Shaping an antibody against a Myxococcus ABM domain-containing protein

The target is an ABM domain-containing protein from Myxococcus, possibly one domain of it: MAVMVMVKLRSQSEYDAVARELVRRGVTSTALLSHVSAATDEGFLVVDIWPSRQAWEQFVSSKLEPCMKAVPGIARPEVRIFEAYNVGWPGRMAEAEEQPQAH

The starting antibody Fv, numbered sequentially along each chain, is: VH: EVQLQQSGPELEKPGASVKISCKASGYTNNYYYINWVKQSNGKSLEWIGNIDFDNGDTSYNQKFKGRATLTVDKSSSTAYMQLKSLTSEDSAVYYCARASYLLYEMRYWGQGTTLTVSS VL: DIQMTQSPASLSASVGETVTITCRASKNIGNNLAWYQQKQGKSPQLLVYNANLLYEGVPSRFSGSGSGTQFSLKINSLQPEDFGSYYCQHYSTNSYTFGGGTKLEIK

The predicted pose of the binder on its target:
Amino acid sequence: MAVMVMVKLRSQSEYDAVARELVRRGVTSTALLSHVSAATDEGFLVVDIWPSRQAWEQFVSSKLEPCMKAVPGIARPEVRIFEAYNVGWPGRMAEAEEQPQAH
Amino acid sequence: EVQLQQSGPELEKPGASVKISCKASGYTNNYYYINWVKQSNGKSLEWIGNIDFDNGDTSYNQKFKGRATLTVDKSSSTAYMQLKSLTSEDSAVYYCARASYLLYEMRYWGQGTTLTVSS
Amino acid sequence: DIQMTQSPASLSASVGETVTITCRASKNIGNNLAWYQQKQGKSPQLLVYNANLLYEGVPSRFSGSGSGTQFSLKINSLQPEDFGSYYCQHYSTNSYTFGGGTKLEIK
């Protein structure tokens, strides 16, 4: 079952630092279905769609946690996960080109 | 498999200090927190605080701030909780429990350490 | 500070019955809630996280529901091994709060 993962960082600079670390470590592919990020009035929000909670957890333990822990001064982010009720894009689902992730 | 092995039972007098250990094994990385939880009267659970096993950063429940001290020894893969100025209200079972850096739930628990404080 | 009010404090039920345990948060906590089971003489074990996600290996007769301030743990078709205590827990970046617990006794 697909999950929606929301990660809230303090700033775009934290997001960019994590993204650079993912690239530096050669993270070029994931099971990620969709990645969106934006500045909000409460910080910098990342919204991901993953094909399963297990896929998210595997990415977290093997890639994302090491990358975040390598960024000096990064705060432990807020993470919220929901079962996806509906996942859709006009004409396509889950076939989008992978995007760099900074969580 | 992740395992947390705690030190054995403690018997102390009021006013003393105690240090409880939590030895970790089966890890594939060091990106997690060790949480400490007090269980009073076999029922009430209270979070004491946690420590980032990698860098030693701590957070404490305000109720225990100043009396509890959390530390890690990475070379022995062991976390410690020291509790000072003991009273009879500190008689409880103390657990260590692991949560990953980004997955906050406590998935792995130690077996518990019984502390008895009596005069 | 977040307070978690759990009810009932104790509950007696027969094997095969369905029981529901509830937990109320003093503020909206979204879905940042876990449920733990503690069998007599043992450590707590994770049952449910994110309010409604079953931890790996947990029987499907367990289910979590709710969000915001109102949460429930439901146990369908109660088994003898379900005897013990149950705790809800709010979790956040650097803070954890447990409910008062529910002791489930088999009639």
């Amino acid at each position: 079952m697909a999950v929606m993962v929301m990660v809230k960082l303090r700033s775009q600079s934290e997001y960019d630092a994590v993204a650079r670390e993912l690239v530096r470590r050669g993270v070029t592919s994931t099971a990620l279905l969709s990645h969106v990020s934006a500045a909000t009035d409460e910080g910098f929000l990342v919204v991901d769609i993953w094909p399963s909670r297990q896929a998210w957890e595997q990415f977290v333990s093997s890639k994302l946690e090491p990358c975040m822990k390598a960024v000096p001064g990064i705060a432990r982010p807020e993470v919220r996960i929901f079962e996806a009720y509906n996942v859709g894009w006009p004409g396509r689902m889950a076939e989008a080109e992978e995007q760099p992730q900074a969580h | 498999e992740v395992q947390l092995q705690q030190s054995g039972p403690e018997l102390e007098k009021p006013g003393a200090s105690v240090k409880i250990s939590c030895k970790a094994s089966g890890y594939t990385n060091n990106y997690y927190y060790i949480n400490w939880v007090k269980q009073s009267n076999g029922k009430s659970l209270e979070w004491i605080g946690n420590i980032d096993f990698d860098n030693g950063d701590t957070s404490y429940n305000q109720k225990f701030k100043g009396r509890a001290t959390l530390t890690v020894d990475k070379s022995s893969s062991t976390a410690y909780m020291q509790l000072k100025s003991l009273t009879s209200e500190d008689s409880a079972v103390y657990y260590c429990a692991r949560a990953s850096y980004l997955l906050y739930e406590m998935r792995y628990w130690g077996q518990g350490t019984t502390l008895t404080v009596s005069s | 500070d977040i307070q978690m009010t759990q009810s009932p404090a104790s509950l007696s039920a027969s094997v095969g019955e369905t029981v529901t345990i509830t937990c109320r948060a003093s503020k909206n906590i979204g879905n940042n809630l876990a449920w733990y089971q503690q069998k007599q003489g043992k450590s707590p074990q994770l049952l449910v996280y994110n309010a409604n996600l079953l931890y790996e290996g947990v029987p499907s007769r367990f289910s979590g529901s709710g969000s915001g301030t109102q949460f429930s743990l439901k146990i369908n078709s109660l088994q003898p091994e379900d005897f013990g205590s149950y705790y809800c827990q709010h979790y956040s970046t650097n803070s954890y709060t447990f409910g008062g617990g529910t002791k489930l006794e088999i009639k």

None of these binders has been made or tested, so structures and outcomes alike are predictions.

Q: Do tryptophan in place of heavy-chain Tyr33 and histidine in place of heavy-chain Leu102 compromise binding relative to the starting design, our reference?

A: Yes, predicted binding suffers badly. Leu102, in CDR-H3, nestles among target Val60, Leu64, Glu65, Met68, Pro77 and Val79, while Tyr33 rests against target Arg76. Polar histidine plausibly suits that mostly greasy pocket poorly, but the mutant cannot be placed reliably, and tryptophan may share the blame.

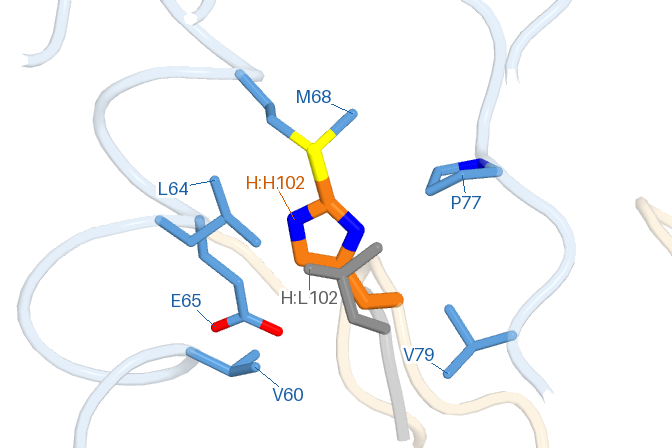
Histidine (orange) in place of heavy-chain Leu102 (gray), with target residues including Val60, Met68 and Val79 in blue. These views use one predicted model apiece and draw its polar contacts as dashes; the description keeps to bonds found in a majority of the models.

Q: Do tyrosine in place of heavy-chain Asn55, glutamate in place of heavy-chain Leu103 and leucine in place of light-chain Asn31 make the binder stickier?

A: No, it is predicted to be far less sticky, and its binding geometry is uncertain. Leu103 lies against target Glu57, which could repel glutamate. Leucine cannot reproduce a side-chain hydrogen bond from Asn31 to the backbone of target Ile81. Asn55 only grazes target Lys69.

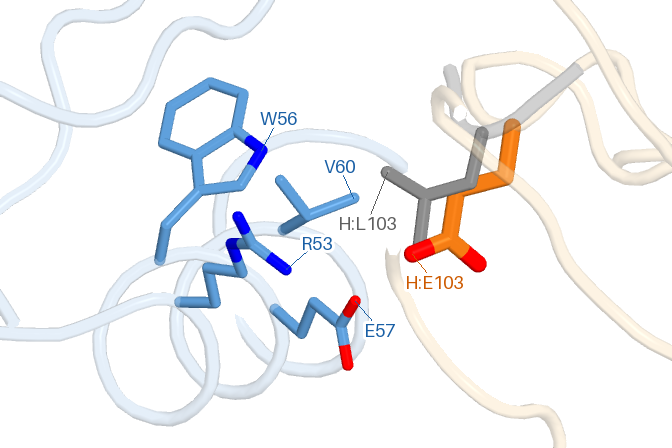
Glutamate in place of heavy-chain Leu103, with target Arg53, Trp56, Glu57 and Val60.

Q: Are isoleucine in place of heavy-chain Leu103 and valine in place of light-chain Leu33 likely to strengthen binding?

A: Yes, stronger binding is predicted, and this mutant becomes the reference. Isoleucine keeps the contact with target Glu57 and also reaches Trp56 and Val60, perhaps because its branching fits this helix better. Light-chain position 33 makes no lasting target contact either way, though it could act indirectly. Elsewhere, heavy-chain Tyr101 gains a hydrogen bond to the backbone of target Ala75, while heavy-chain Glu105 loses its salt bridge to target Arg53.

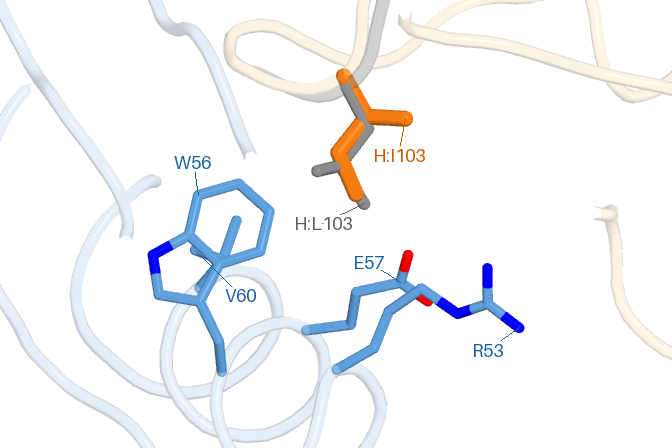
Isoleucine in place of heavy-chain Leu103, with target Trp56, Glu57 and Val60.

Q: With asparagine in place of heavy-chain Asp52 and proline in place of heavy-chain Ala99, does the mutant bind less or more avidly than the reference?

A: Much less avidly, by prediction. No dependable model of the complex emerges, but neutral asparagine cannot keep Asp52's salt bridge to target Lys69. Ala99 has no consistent target contact, so any harm from proline may come from reshaping CDR-H3.

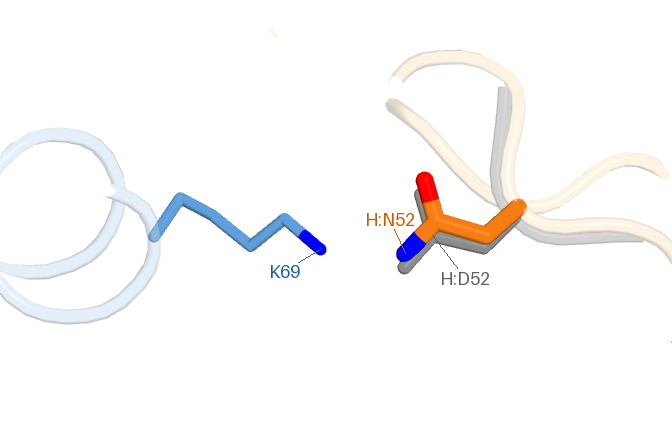
Asparagine in place of heavy-chain Asp52, overlaid on the reference pose with target Lys69.

Q: Is binding lost with phenylalanine in place of heavy-chain Tyr31, tryptophan in place of heavy-chain Leu102 and glutamine in place of light-chain Leu53?

A: Yes, predicted binding declines steeply. Tryptophan may be too bulky for the pocket that holds Leu102. However, Tyr31 touches target Glu65, Pro66 and Lys69, and Leu53 touches target Ile81 and Glu83, so three patches change at once, with no trustworthy structure to show the consequences.

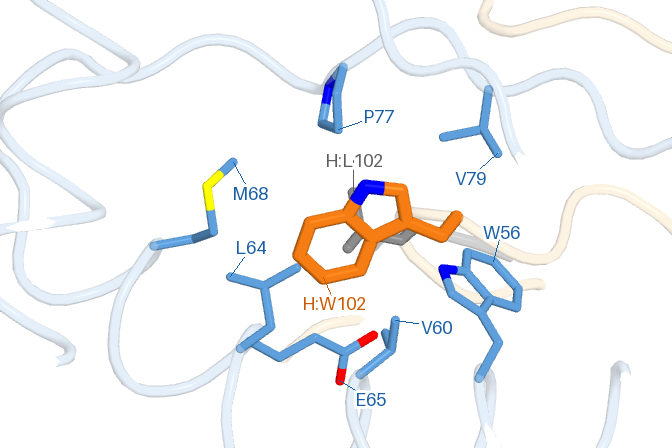
Tryptophan in place of heavy-chain Leu102, with target Val60, Leu64, Met68 and Val79.

Q: With glutamine in place of heavy-chain Asp52 and glutamate in place of light-chain Asn31, does the mutant gain or lose affinity?

A: It loses predicted affinity. Glu31 turns a hydrogen bond with target Arg80 into a salt bridge, while Gln52 makes the reverse trade at target Lys69, which also loses contact with heavy-chain Asp54. Both mutants lacking Asp52 fare worse, suggesting that its charge matters, though neither isolates it.

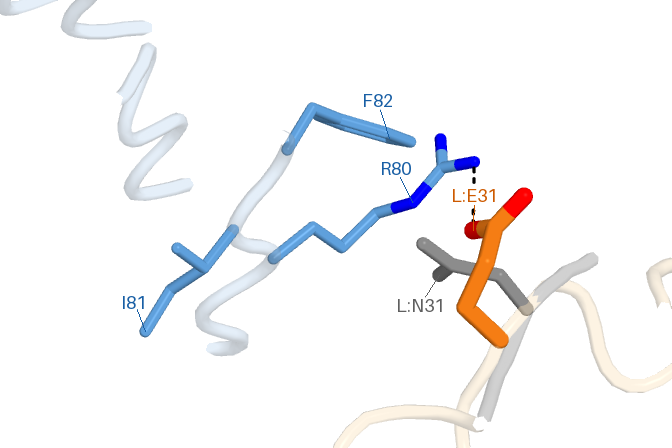
Glutamate in place of light-chain Asn31, with target Arg80, Ile81 and Phe82.

Q: Do tyrosine in place of light-chain Gly30 and leucine in place of light-chain Asn32 compromise binding?

A: No, they are a predicted improvement, and both join the reference. The old CDR-L1 residues scarcely reach target Arg80. Both new ones lie against it, and Leu32 also meets target Glu78. Charged side chains have nonpolar stems, and covering these may explain the gain. Heavy-chain Tyr104 also adds a hydrogen bond to target Arg76.

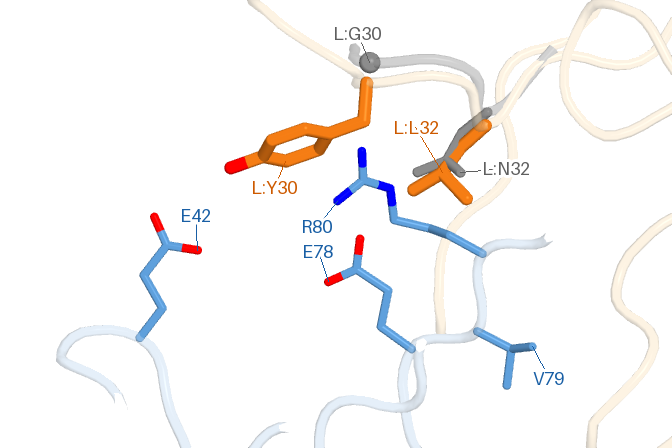
Tyrosine and leucine in place of light-chain Gly30 and Asn32, with target Glu78 and Arg80.

Q: Do valine in place of heavy-chain Phe53, phenylalanine in place of heavy-chain Met106 and glutamate in place of light-chain Thr93 make the binder stickier?

A: Yes, it is computed to be stickier, and all three carry forward. Their own contacts do not explain why: none of the new residues steadily engages the target, and Thr93's backbone hydrogen bond to target Arg76 disappears. The benefit may be indirect, since heavy-chain Asn29 gains a hydrogen bond to the backbone of target Ser61 and heavy-chain Tyr31 settles against target Glu65.

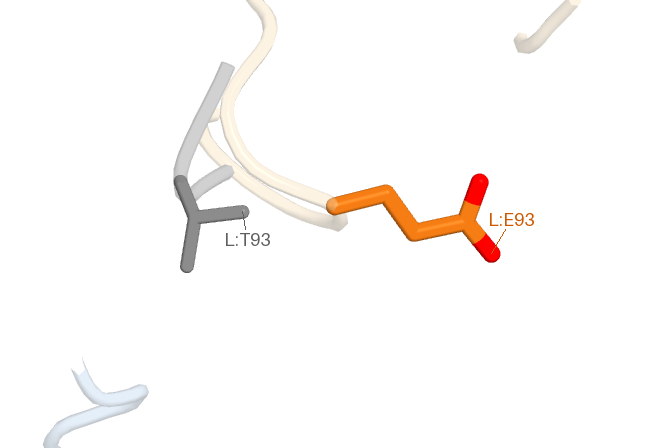
Glutamate in place of light-chain Thr93, with the previous binder overlaid on the new pose.

Q: Are methionines in place of heavy-chain Tyr31 and Ile103, with glutamine in place of light-chain Leu53, likely to strengthen binding?

A: No, they are expected to weaken it greatly. Met31 keeps tyrosine's target neighbors, and Met103 touches target Val60 as well as Glu57. Gln53 hydrogen-bonds to target Arg53 but gives up leucine's contacts with target Ile81 and Glu83. That lost packing, or the cost of ordering two flexible methionines, could be responsible.

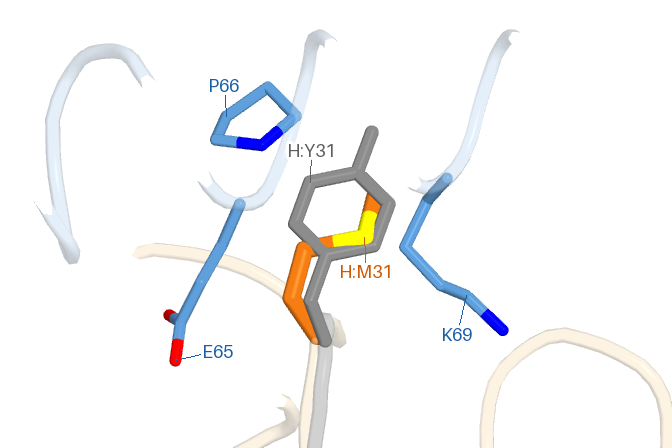
Methionine in place of heavy-chain Tyr31, with target Glu65, Pro66 and Lys69.

Q: With glutamine in place of heavy-chain Leu102, asparagine in place of light-chain Leu32 and phenylalanine in place of light-chain Leu54, is binding less or more avid?

A: Far less avid, in a prediction that leaves the pose unresolved. Polar amides replace the leucines that fill the hydrophobic pocket and cover target Glu78 and Arg80, probably sacrificing nonpolar packing. Whether Phe54 keeps Leu54's backbone hydrogen bond to target Arg53 is unknown.

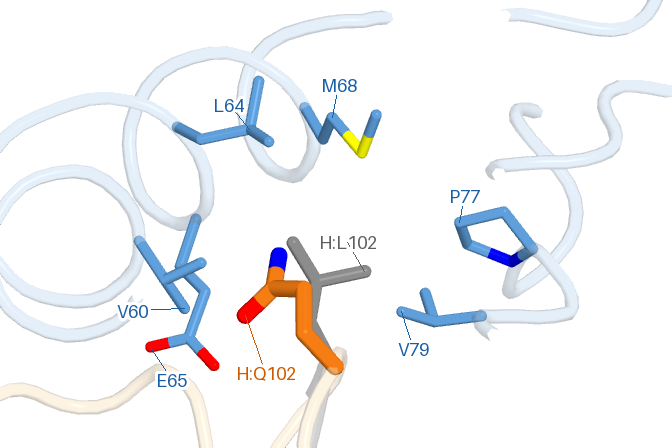
Glutamine in place of heavy-chain Leu102, overlaid on the reference pose with target Val60, Met68 and Val79.

Q: Is binding lost with arginine in place of heavy-chain Tyr101, tryptophan in place of light-chain Tyr30 and threonine in place of light-chain Leu53?

A: Yes, modelled binding drops sharply. Tyr101 spreads across target Glu65, Met68, Lys69, Arg76 and Pro77. Arginine hydrogen-bonds to target Ile74 and Arg76 but loses that broad packing, and its charge may be unwelcome there. Trp30 still touches target Arg80, whereas Thr53, like glutamine earlier, leaves target Ile81 and Glu83.

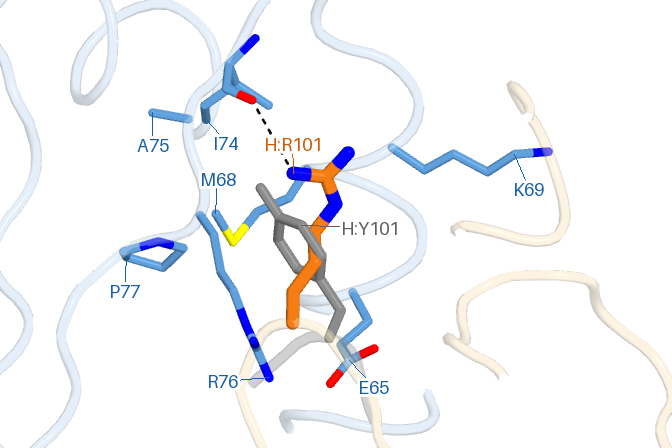
Arginine in place of heavy-chain Tyr101, with target Met68, Lys69, Ile74 and Arg76.

Q: Is affinity gained or lost with alanine in place of heavy-chain Ile103 and phenylalanine in place of light-chain Leu32?

A: Predicted affinity falls. Ala103 makes a backbone hydrogen bond to target Arg76 but seems too short to retain the contact with target Glu57. Phe32 covers target Glu78 and Arg80 as leucine does. Hydrogen bonds to the target backbone at Ser61, Ala75 and Ile81 also vanish, suggesting a wider disturbance.

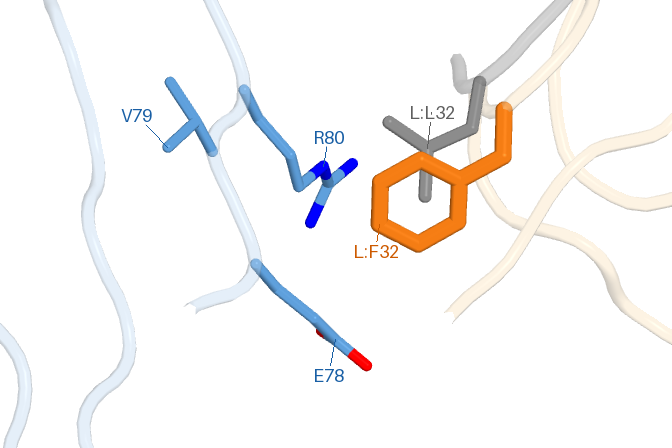
Phenylalanine in place of light-chain Leu32, with target Glu78, Val79 and Arg80.

Q: In the heavy chain, do phenylalanine in place of Val53, leucine in place of Ile103 and methionine in place of Phe106 compromise binding?

A: Yes, restoring the starting heavy chain reduces predicted binding. Positions 53 and 106 still lack stable target contacts. Leu103 touches target Glu57 and Val60, whereas the reference's isoleucine now touches only Glu57, so greater reach cannot by itself explain a preference for isoleucine. Heavy-chain Glu105 comes near target Glu57, where repulsion may contribute.

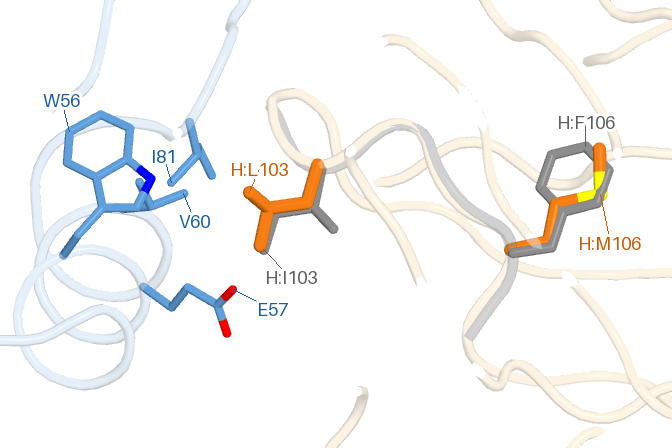
Leucine and methionine in place of heavy-chain Ile103 and Phe106, with target Trp56, Glu57, Val60 and Ile81.

Q: Do tyrosine in place of heavy-chain Asn29, phenylalanine in place of heavy-chain Tyr31 and serine in place of light-chain Leu32 make the binder stickier?

A: No, it is predicted to be much less sticky. Tyr29 keeps a hydrogen bond to target Glu65 but merely leans on target Ser61, losing the bond to its backbone. Phe31 lets go of Glu65, and little Ser32 misses target Glu78 and hardly brushes Arg80. Any of these losses could contribute.

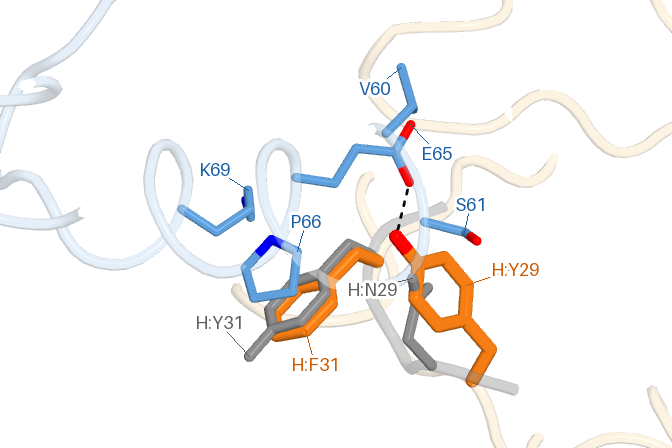
Tyrosine and phenylalanine in place of heavy-chain Asn29 and Tyr31, with target Ser61, Glu65 and Pro66.

Q: Are valine in place of heavy-chain Tyr101 and lysine in place of heavy-chain Tyr104 likely to strengthen binding?

A: No, weaker binding is expected. Val101 preserves backbone hydrogen bonds to target Glu65 and Arg76 but loses the packing against Met68, Arg76 and Pro77. Lys104 keeps tyrosine's contacts with target Arg76 and Pro77, yet brings a probably unfavorable positive charge beside that arginine.

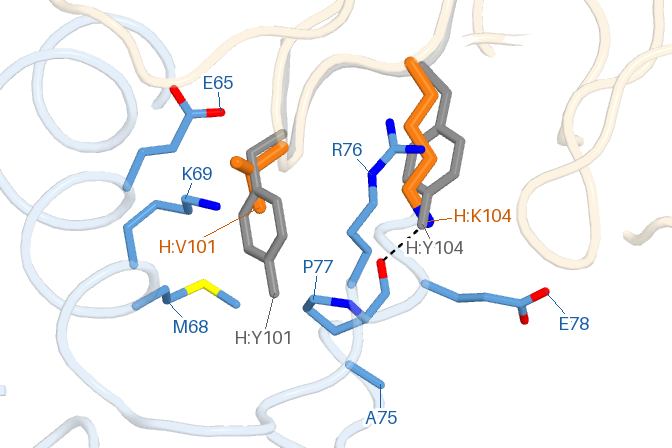
Valine and lysine in place of heavy-chain Tyr101 and Tyr104, with target Met68, Arg76 and Pro77.

The best design carries heavy-chain Val53, Ile103 and Phe106 with light-chain Tyr30, Leu32, Val33 and Glu93, and is predicted to bind far better than the start, with a confidently modelled interface: VH: EVQLQQSGPELEKPGASVKISCKASGYTNNYYYINWVKQSNGKSLEWIGNIDVDNGDTSYNQKFKGRATLTVDKSSSTAYMQLKSLTSEDSAVYYCARASYLIYEFRYWGQGTTLTVSS VL: DIQMTQSPASLSASVGETVTITCRASKNIYNLVAWYQQKQGKSPQLLVYNANLLYEGVPSRFSGSGSGTQFSLKINSLQPEDFGSYYCQHYSENSYTFGGGTKLEIK

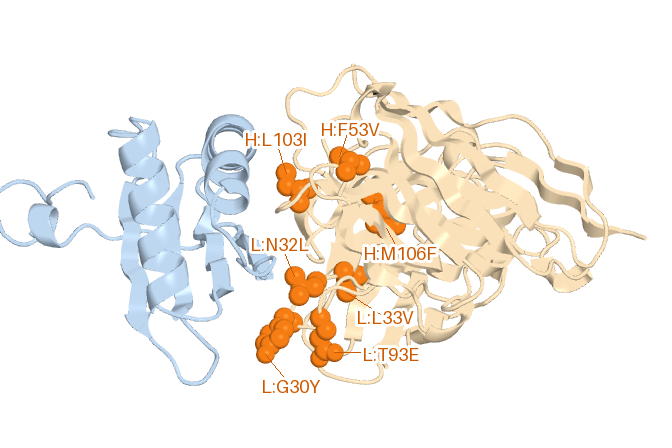
The final complex, with the target pale blue, the binder pale orange and substituted side chains as orange spheres.

The predictions favor an interface centered on CDR-H3: heavy-chain Leu102 in the hydrophobic pocket, aromatic Tyr101 and Tyr104 around target Arg76, and nonpolar Ile103 beside target Glu57. Around this core, they favor acidic heavy-chain Asp52 and Asp54 at target Lys69, and heavy-chain Asn29 and Tyr31 for hydrogen bonding and packing at target Glu65. Light-chain Tyr30 and Leu32 supply bulk over target Arg80, while light-chain Asn31 bonds to the backbone of target Ile81 and nonpolar light-chain Leu53 covers that residue.

The predictions disfavor polar or oversized residues at heavy-chain 102, positive charges at heavy-chain 101 and 104, an acid at heavy-chain 103, a neutral heavy-chain 52, and polar replacements for light-chain Leu32 or Leu53. Because every mutant combines substitutions, each single-position preference remains an inference.